Engineer: The feature that catches my eye on EexN family lipoprotein, from Sphingopyxis, is an arginine on a helix, with glutamate, threonine and alanine on one side and phenylalanine on the other. Its side chain has a positive tip and a long carbon stem, so a binder could approach it in several ways. Our binder is a nanobody.

Target sequence: MTLAIAVTLAACGRSEPRSLQYFESHLEEARDIVAACEDDTHRGDECQNASIAVETAEAREKFKRFRGK

Starting nanobody: QVQLQESGGGLVQPGGSLRLSCSASGSLSNIFLVGWYRQALGKQRELVANIYINGVTDYIDSVKGRFTISRDNAKNMVYLQMNSLKPEDTAVYFCNAIGLRLNRELRGKEYWGQGTQVTVSS

Computed backbone of the complex, before any changes:
């Protein structure tokens, strides 16, 4: 079933790339975008933004585990 | 192919300051993170601080408030300002860098410098 939600402000047909700040708050979406960028099904500025968000979150989580020892 | 070279180590009295530098042969704009590690005699190398491409920083608890990591992409330099030094800070300090995963040349590779000695002693 397709939910046809017309979000006129956020989805007004503009194709602005989602920002780094957006992906930092939406890591599940960021991970999906990184995966799509790795297999070339997604391109553009979102790839770098999503990748930075995901890589930073992963590295910071690893740092926290290291520090907590 | 990134080469890292540390400098700025030396002998200093307790309470003193040192500024370590890490020079990169390639552009830091493609480097996802730079970290400083240290290794004291007879101990394992430990992560001290990270700075990420987006400017966020992390520090281990024992150096918070005393050490500051910073990054100058225009000069391809990363710095570790070390204040209020203590004898337990004595170690060889290593610069570490990890390239962006999606950058074709770097592909998330990890790079290390050769280290610079910091000795804090009266």
């Amino acid at each position: 079933m397709t939910l046809a939600i017309a979000v006129t402000l956020a989805a007004c047909g503009r194709s602005e790339p989602r920002s780094l700040q957006y992906f930092e708050s939406h890591l599940e979406e960021a991970r999906d975008i990184v995966a799509a960028c790795e297999d070339d099904t997604h391109r553009g500025d979102e790839c770098q933004n999503a990748s930075i968000a995901v890589e930073t979150a992963e590295a910071r989580e690893k740092f926290k585990r290291f520090r907590g020892k | 192919q990134v080469q890292l070279q540390e400098s700025g180590g030396g002998l200093v009295q307790p309470g003193g300051s040192l500024r370590l530098s890490c020079s990169a042969s390639g552009s830091l704009s493609n480097i996802f993170l730079v970290g400083w590690y240290r290794q004291a005699l007879g101990k394992q190398r430990e992560l001290v601080a990270n700075i990420y491409i987006n400017g966020v920083t992390d520090y281990i608890d024992s150096v918070k408030g005393r050490f500051t990591i910073s990054r100058d992409n225009a000069k391809n330099m990363v710095y570790l300002q070390m204040n209020s030094l203590k004898p337990e800070d004595t170690a060889v300090y290593f610069c570490n860098a990890i390239g962006l995963r999606l950058n074709r040349e770097l592909r998330g590779k990890e790079y290390w410098g050769q280290g610079t000695q910091v000795t804090v002693s009266s």

Analyst: That arginine is the target's Arg60. Residues count sequentially along each chain, so these are not standard antibody numbers. At the start, three CDR2 residues of the binder, Tyr52, Val56 and Asp58, contact Arg60. CDR3 lies nearer the target's Glu38, Cys47 and Ser51. Every structure and every binding effect we discuss is computed, not measured.

Engineer: Trial 1 combines three substitutions: Val56Ala and Tyr59Phe in CDR2, and Arg101His in CDR3. What do the old residues do?

Analyst: Val56 rests against target Arg60, and Tyr59 only grazes Phe63 and Arg67. Arg101 forms a salt bridge with Glu38, while its backbone hydrogen-bonds to Glu55. Together, the substitutions are predicted to strengthen binding, so this design becomes the incumbent. Ala56 still touches Arg60, and the binder's Thr57 gains a backbone hydrogen bond to it. His101 hydrogen-bonds to Glu38 and keeps the backbone bond. Histidine probably suits this acidic spot through its polarity, but the gain can't be assigned to any one substitution.

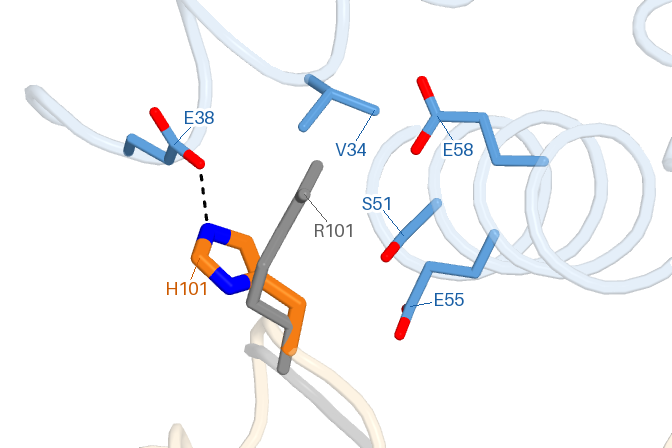
Close-up of Arg101His, with the old side chain gray, the new one orange and target residues Glu38, Ser51 and Glu55 among those in blue. Dashes in these pictures mark polar contacts in a single prediction; the text goes by what most predictions agree on, which may be fewer bonds.

Engineer: Trial 2 is Arg104Lys, in CDR3. What is Arg104 holding?

Analyst: It forms a salt bridge with the target's Asp40, on a loop. The substitution brings no predicted change in affinity, and the incumbent stays. Lys104 keeps the positive charge but has no lasting contact with the target, which suggests that the bridge to Asp40 adds little here.

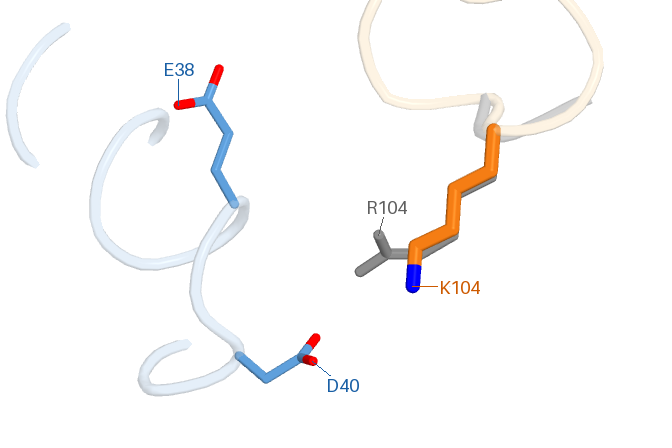
Close-up of Arg104Lys near target residues Glu38 and Asp40.

Engineer: Trial 3 is His101Ile. Which contacts are at stake?

Analyst: His101 hydrogen-bonds to target Glu38, lies against Glu38 and Glu55, and makes its backbone bond to Glu55. The result is a predicted loss, so the incumbent remains. Ile101 retains the backbone bond and touches Glu55, but nothing reaches Glu38. A likely reason is that a nonpolar side chain cannot replace histidine's polar contact with an acid.

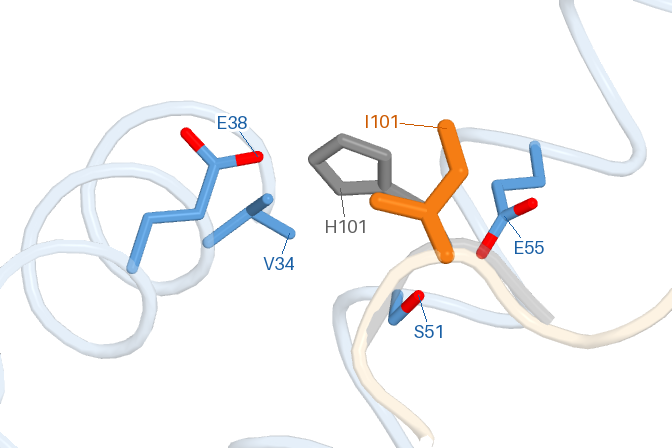
Close-up of His101Ile with target residues Val34, Glu38, Ser51 and Glu55.

Engineer: Trial 4 is Gly99Val, at the start of CDR3. Does Gly99 touch anything?

Analyst: Only the edge of the target's Glu55. Gly99Val is expected to reduce affinity, and the incumbent is kept. Val99 has no stable target contact of its own. Elsewhere, the binder's Phe32 and Leu100 gain contact with Ile52, but Phe32 and Tyr52 lose Ala59, and Asp58 no longer lies against Arg60. The added bulk may shift the neighbouring loops, though the mixed contacts don't settle it.

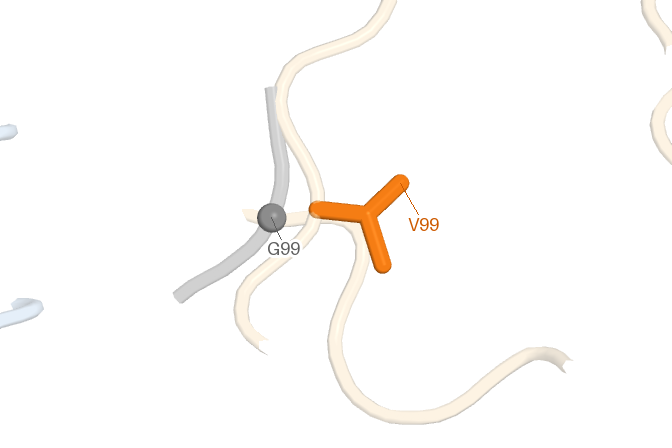
Close-up of Gly99Val, the old binder laid onto the new pose, with no target residue close enough to be drawn.

Engineer: Trial 5 is Tyr52Pro, in CDR2. What does the tyrosine cover?

Analyst: Tyr52 lies across the target's Thr56, Ala59 and Arg60. Replacing it is predicted to weaken binding by a large margin, so the incumbent stands. Pro52 merely grazes Thr56, and the binder's Ala56, Thr57 and Asp58 each lose a contact with Arg60. Leu102 picks up Cys37, which doesn't appear to compensate. The small, nonaromatic ring probably cannot cover what tyrosine covers.

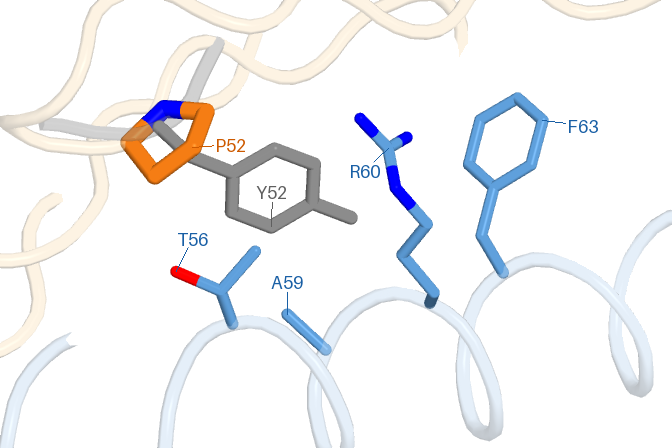
Close-up of Tyr52Pro with target residues Thr56, Ala59, Arg60 and Phe63.

Engineer: Trial 6 puts a different residue there: Tyr52Val. Are the old contacts the same?

Analyst: Yes, target Thr56, Ala59 and Arg60. Another large predicted loss follows, with no change of incumbent. Val52 has only a slight touch on Thr56, and Ala56 and Thr57 again let go of Arg60. The binder's Asn54 gains Leu20. Valine is hydrophobic but small, so greasiness alone does not seem to replace the broad aromatic ring.

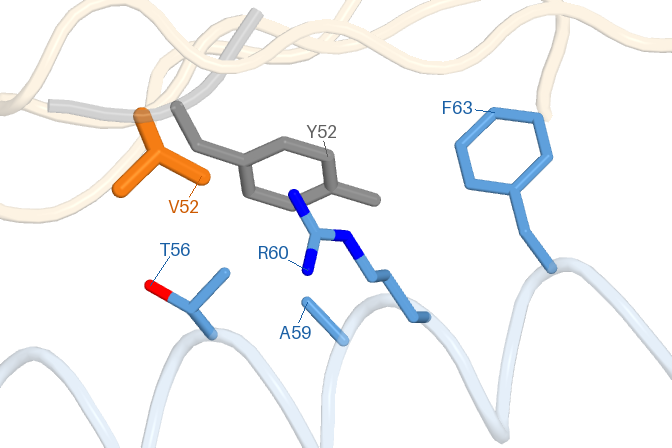
Close-up of Tyr52Val with target residues Thr56, Ala59, Arg60 and Phe63.

Engineer: Trial 7 is Asn30Asp, in CDR1. Is Asn30 part of the interface?

Analyst: Not directly; it has no lasting target contact. The predictions show no real change, and the incumbent is retained. Asp30 makes no steady contact either. Small shifts appear elsewhere: Leu102 gains target Cys37, while Ile60 loses Phe63 and His101 loses its side-chain contact with Glu55. A new charge away from the contacts probably has little to act on.

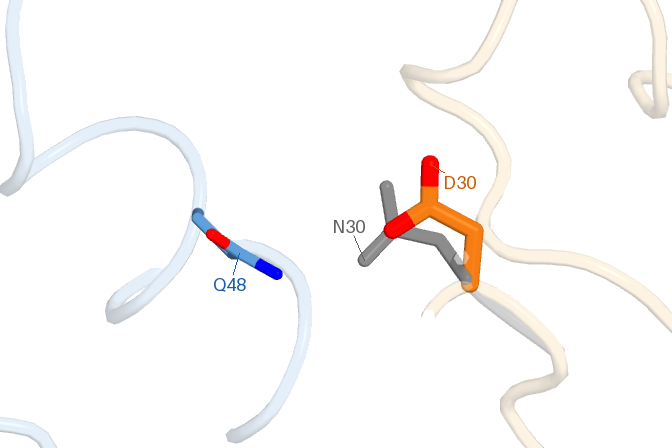
Close-up of Asn30Asp with target residue Gln48.

Engineer: Trial 8 is Phe32Leu, also in CDR1. What does the phenylalanine meet?

Analyst: Phe32 touches target Glu55, Thr56 and Ala59. Its replacement by leucine is expected to enhance affinity, and the new design becomes the incumbent. Leu32 keeps Glu55 and Thr56 but gives up Ala59. In CDR3, Leu100 now meets Ile52 and Leu102 gains a backbone hydrogen bond to Glu55, while His101 loses its side-chain contacts with Glu38 and Glu55. The smaller side chain may give CDR3 room to resettle, but that is only an inference.

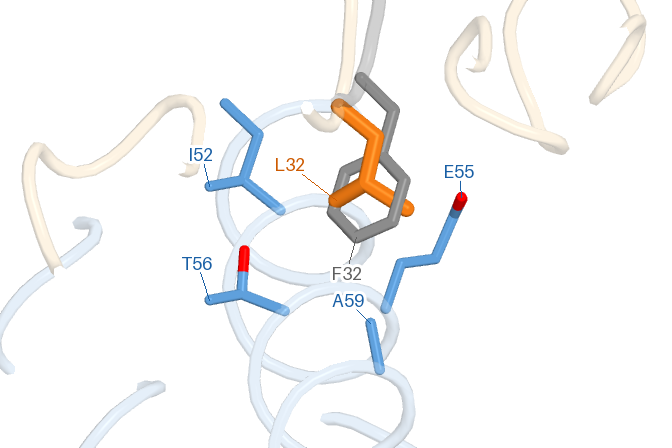
Close-up of Phe32Leu with target residues Ile52, Glu55, Thr56 and Ala59.

Engineer: Trial 9 brings Tyr52Pro back, now on this incumbent. What does Tyr52 contact here?

Analyst: The same trio on the target: Thr56, Ala59 and Arg60. Again there is a large predicted loss, and the incumbent holds. This time the model can't place the variant reliably, so no new contacts can be read. Losing the aromatic surface remains the likely reason, now against a second background.

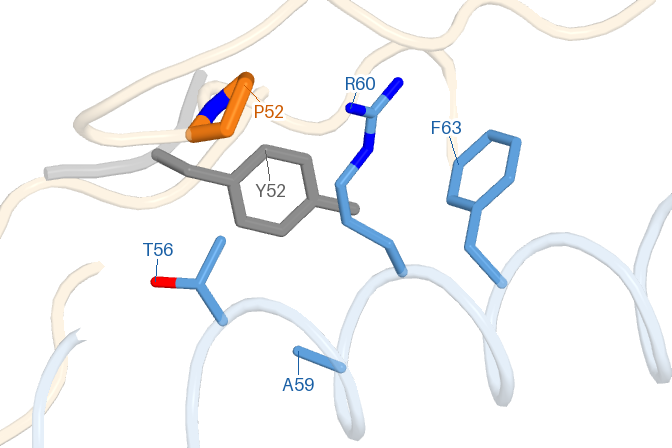
Close-up of Tyr52Pro, the variant laid onto the earlier design's pose, with target residues Thr56, Ala59, Arg60 and Phe63.

Engineer: Trial 10 is His101Leu. What does His101 do in this incumbent?

Analyst: Only its backbone hydrogen bond to target Glu55 remains. Affinity is predicted to stay about level, so the incumbent does too. Leu101 keeps that bond and adds side-chain contact with Glu55. Unlike in trial 3, the histidine has no side-chain bond to Glu38 to lose, which may be why a nonpolar residue is tolerated.

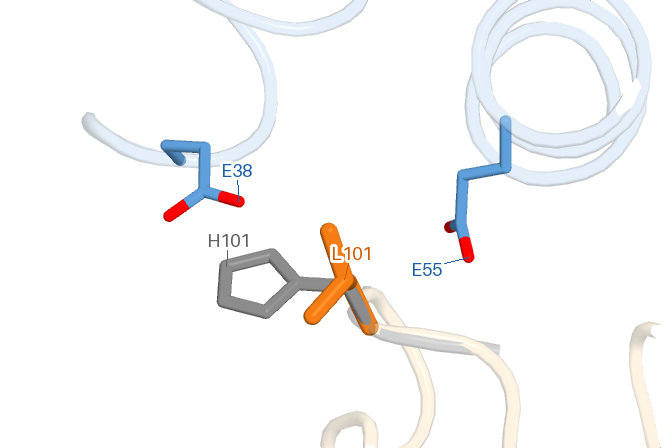
Close-up of His101Leu with target residues Glu38 and Glu55.

Engineer: Trial 11 makes three substitutions at once: Tyr52Trp, Asp58Glu and Leu102Ala. What do they replace?

Analyst: Tyr52 covers target Thr56, Ala59 and Arg60. Asp58 forms a salt bridge with Arg60 and touches Phe63. Leu102, in CDR3, sits against Cys37, Cys47 and Ser51, with a backbone bond to Glu55. The set is predicted to weaken binding greatly, and the incumbent survives. There is no trustworthy placement, so the contacts cannot say which substitution does the damage. Tryptophan and glutamate each preserve the general character of the old residue, but neither is tested alone.

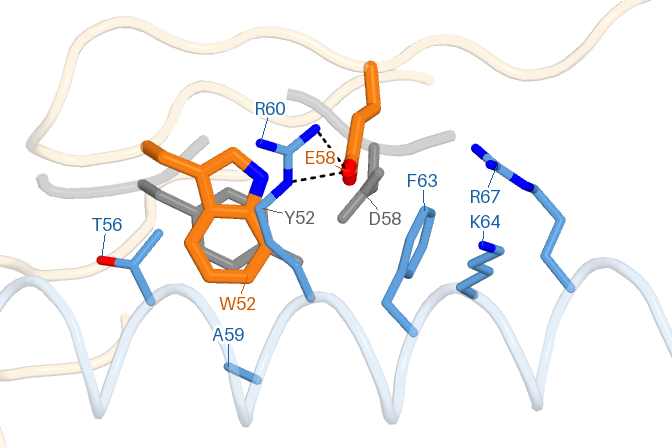
Close-up of Tyr52Trp and Asp58Glu, with target residues Arg60, Phe63 and Arg67 among those drawn.

Engineer: Trial 12 is Asp58Arg, on its own. What is the starting point?

Analyst: Asp58 has its salt bridge with the target's Arg60 and its contact with Phe63. The swap gives a large predicted loss, and the incumbent stays put. Arg58 has no reliable modelled position. The charge is reversed, so the likely problem is that two arginines repel where an acid and an arginine attract.

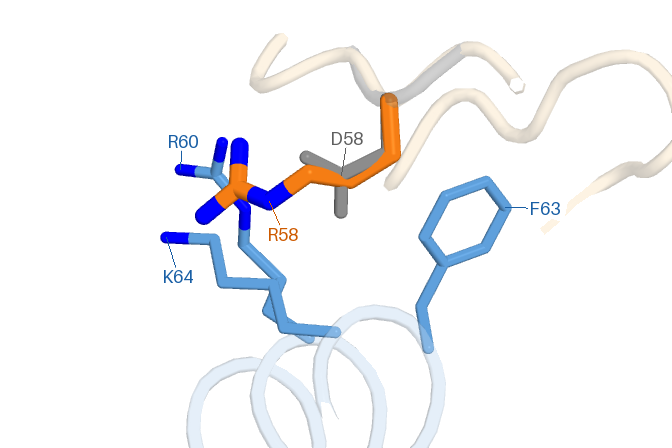
Close-up of Asp58Arg, the variant laid onto the earlier design's pose, with target residues Arg60, Phe63 and Lys64.

Engineer: Trial 13 is Tyr52Arg. Is Tyr52 still in the same place?

Analyst: It is, against target Thr56, Ala59 and Arg60. Arginine there is expected to reduce affinity severely, so the incumbent is unchanged. The model offers no dependable contacts for Arg52. Arginine is long, but it lacks the aromatic ring and brings a positive charge towards Arg60, and either could contribute.

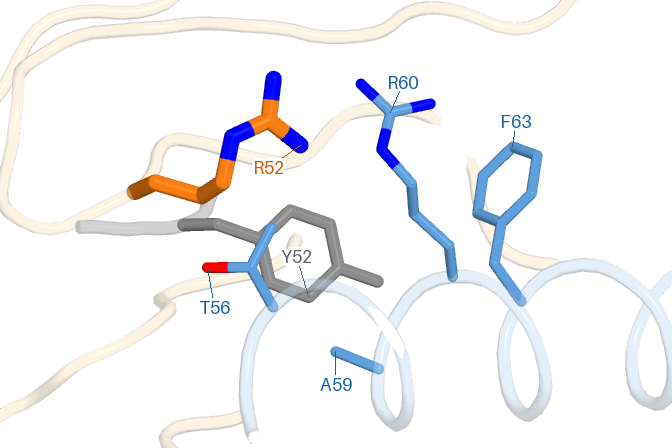
Close-up of Tyr52Arg with target residues Thr56, Ala59, Arg60 and Phe63.

Engineer: Trial 14 returns to the start of CDR3 with Gly99Pro. What does Gly99 contribute now?

Analyst: Just a marginal contact with target Glu55. Proline is predicted to strengthen binding, and this design becomes the incumbent. Pro99 itself has no steady target contact. Instead, the side chain of Arg104 hydrogen-bonds to the backbone of Glu38, and Arg107 forms a salt bridge with Glu38; Leu102 loses Cys47. Proline is more rigid than glycine or valine, so it may favour a useful loop shape.

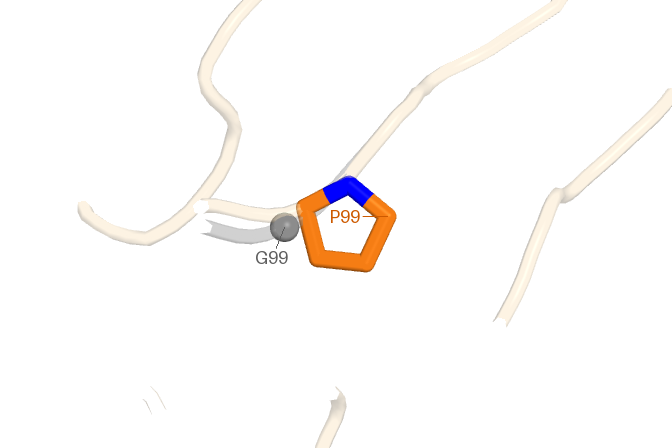
Close-up of Gly99Pro, with no target residue close enough to be drawn.

Engineer: Trial 15 is Leu102His. What does Leu102 touch in the new incumbent?

Analyst: It lies against target Gln48 and Ser51, with its backbone bonded to Glu55. The substitution leaves predicted affinity essentially unchanged, and the incumbent carries on. His102 keeps all of that, adds Cys47 and gains a hydrogen bond to Ser51. The extra polar contact may simply offset the loss of a greasier side chain.

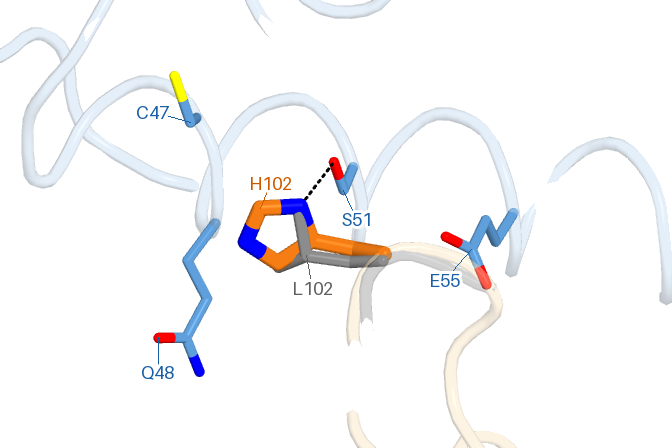
Close-up of Leu102His with target residues Cys47, Gln48, Ser51 and Glu55.

Engineer: Trial 16 is His101Asp. What is there to disturb?

Analyst: His101 has its backbone hydrogen bond to target Glu55. Aspartate is predicted to weaken binding, so the incumbent remains. Asp101 keeps that bond, and Arg104 now forms a salt bridge with Glu38, but Leu102 loses Ser51 and its own backbone bond to Glu55. A negative charge near Glu38 and Glu55 is probably unwelcome.

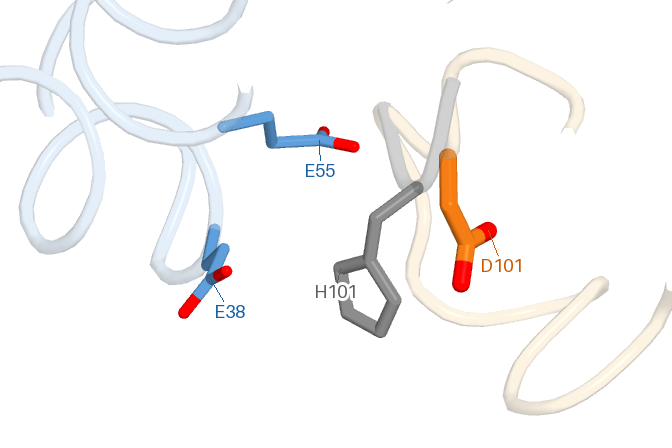
Close-up of His101Asp with target residues Glu38 and Glu55.

Engineer: Trial 17 is Asp58Leu. Which of the aspartate's contacts are in question?

Analyst: The salt bridge with target Arg60 and the contact with Phe63. There is a large predicted loss, and the incumbent keeps its place. Leu58 still touches Phe63 but has no bridge to Arg60; Thr57 also drops its bond there, and Leu102 loses Ser51 and Glu55. Since the hydrophobic contact survives, the missing negative charge is the likelier cause.

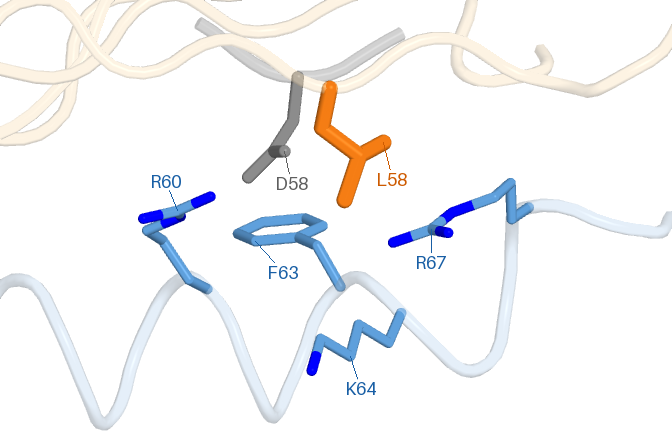
Close-up of Asp58Leu with target residues Arg60, Phe63, Lys64 and Arg67.

Engineer: Trial 18 is Leu100Val, in CDR3. Where does Leu100 rest?

Analyst: Against the target's Ile52. Valine produces a predicted loss, and the incumbent is not replaced. Val100 skims Ser51, Ile52 and Glu55 without settling on any of them. Leu32 loses Thr56, and Leu102 loses Gln48 and its bond to Glu55. The shorter side chain probably fills the space beside Ile52 less well.

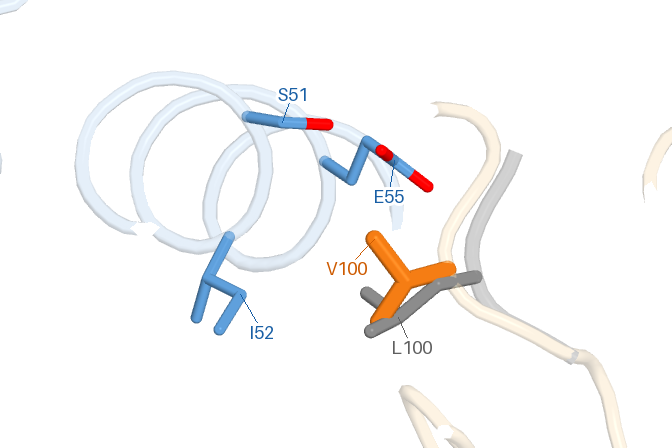
Close-up of Leu100Val with target residues Ser51, Ile52 and Glu55.

Engineer: Which design stands at the end, and what does it carry?

Analyst: The design from trial 14. It carries Phe32Leu, Val56Ala, Tyr59Phe, Gly99Pro and Arg101His, and its predicted gain over the start is large.

Final design: QVQLQESGGGLVQPGGSLRLSCSASGSLSNILLVGWYRQALGKQRELVANIYINGATDFIDSVKGRFTISRDNAKNMVYLQMNSLKPEDTAVYFCNAIPLHLNRELRGKEYWGQGTQVTVSS

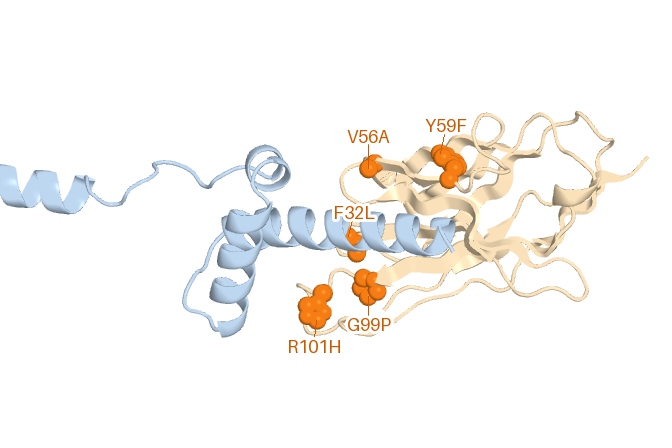
The whole final complex, target pale blue and binder pale orange, with the side chains that differ from the start as orange spheres.

Engineer: So what does this target want from a binder?

Analyst: The predictions favor a CDR2 built around target Arg60. Position 52 wants tyrosine's broad aromatic surface; proline, valine and arginine all fail there in the model, and tryptophan is unresolved. Position 58 wants a negative charge, specifically aspartate as far as we can tell, so avoid leucine or arginine. Ala56 fits, but its own share of the first gain is unknown.

Engineer: And the other loops?

Analyst: Leucine is favored at 32 over phenylalanine, and at 100 over valine, beside Ile52. Proline is favored at 99, where valine loses ground. Position 101 depends on context: histidine is the safe choice, leucine is tolerated in one background, and aspartate is disfavored near the target's acids. Position 102 accepts leucine or histidine. Arg104 and Arg107 suit Glu38, although lysine at 104 costs nothing in the earlier background. Asp61 pairs with target Arg67, while Lys64 sits near that same positive charge; neither is tested.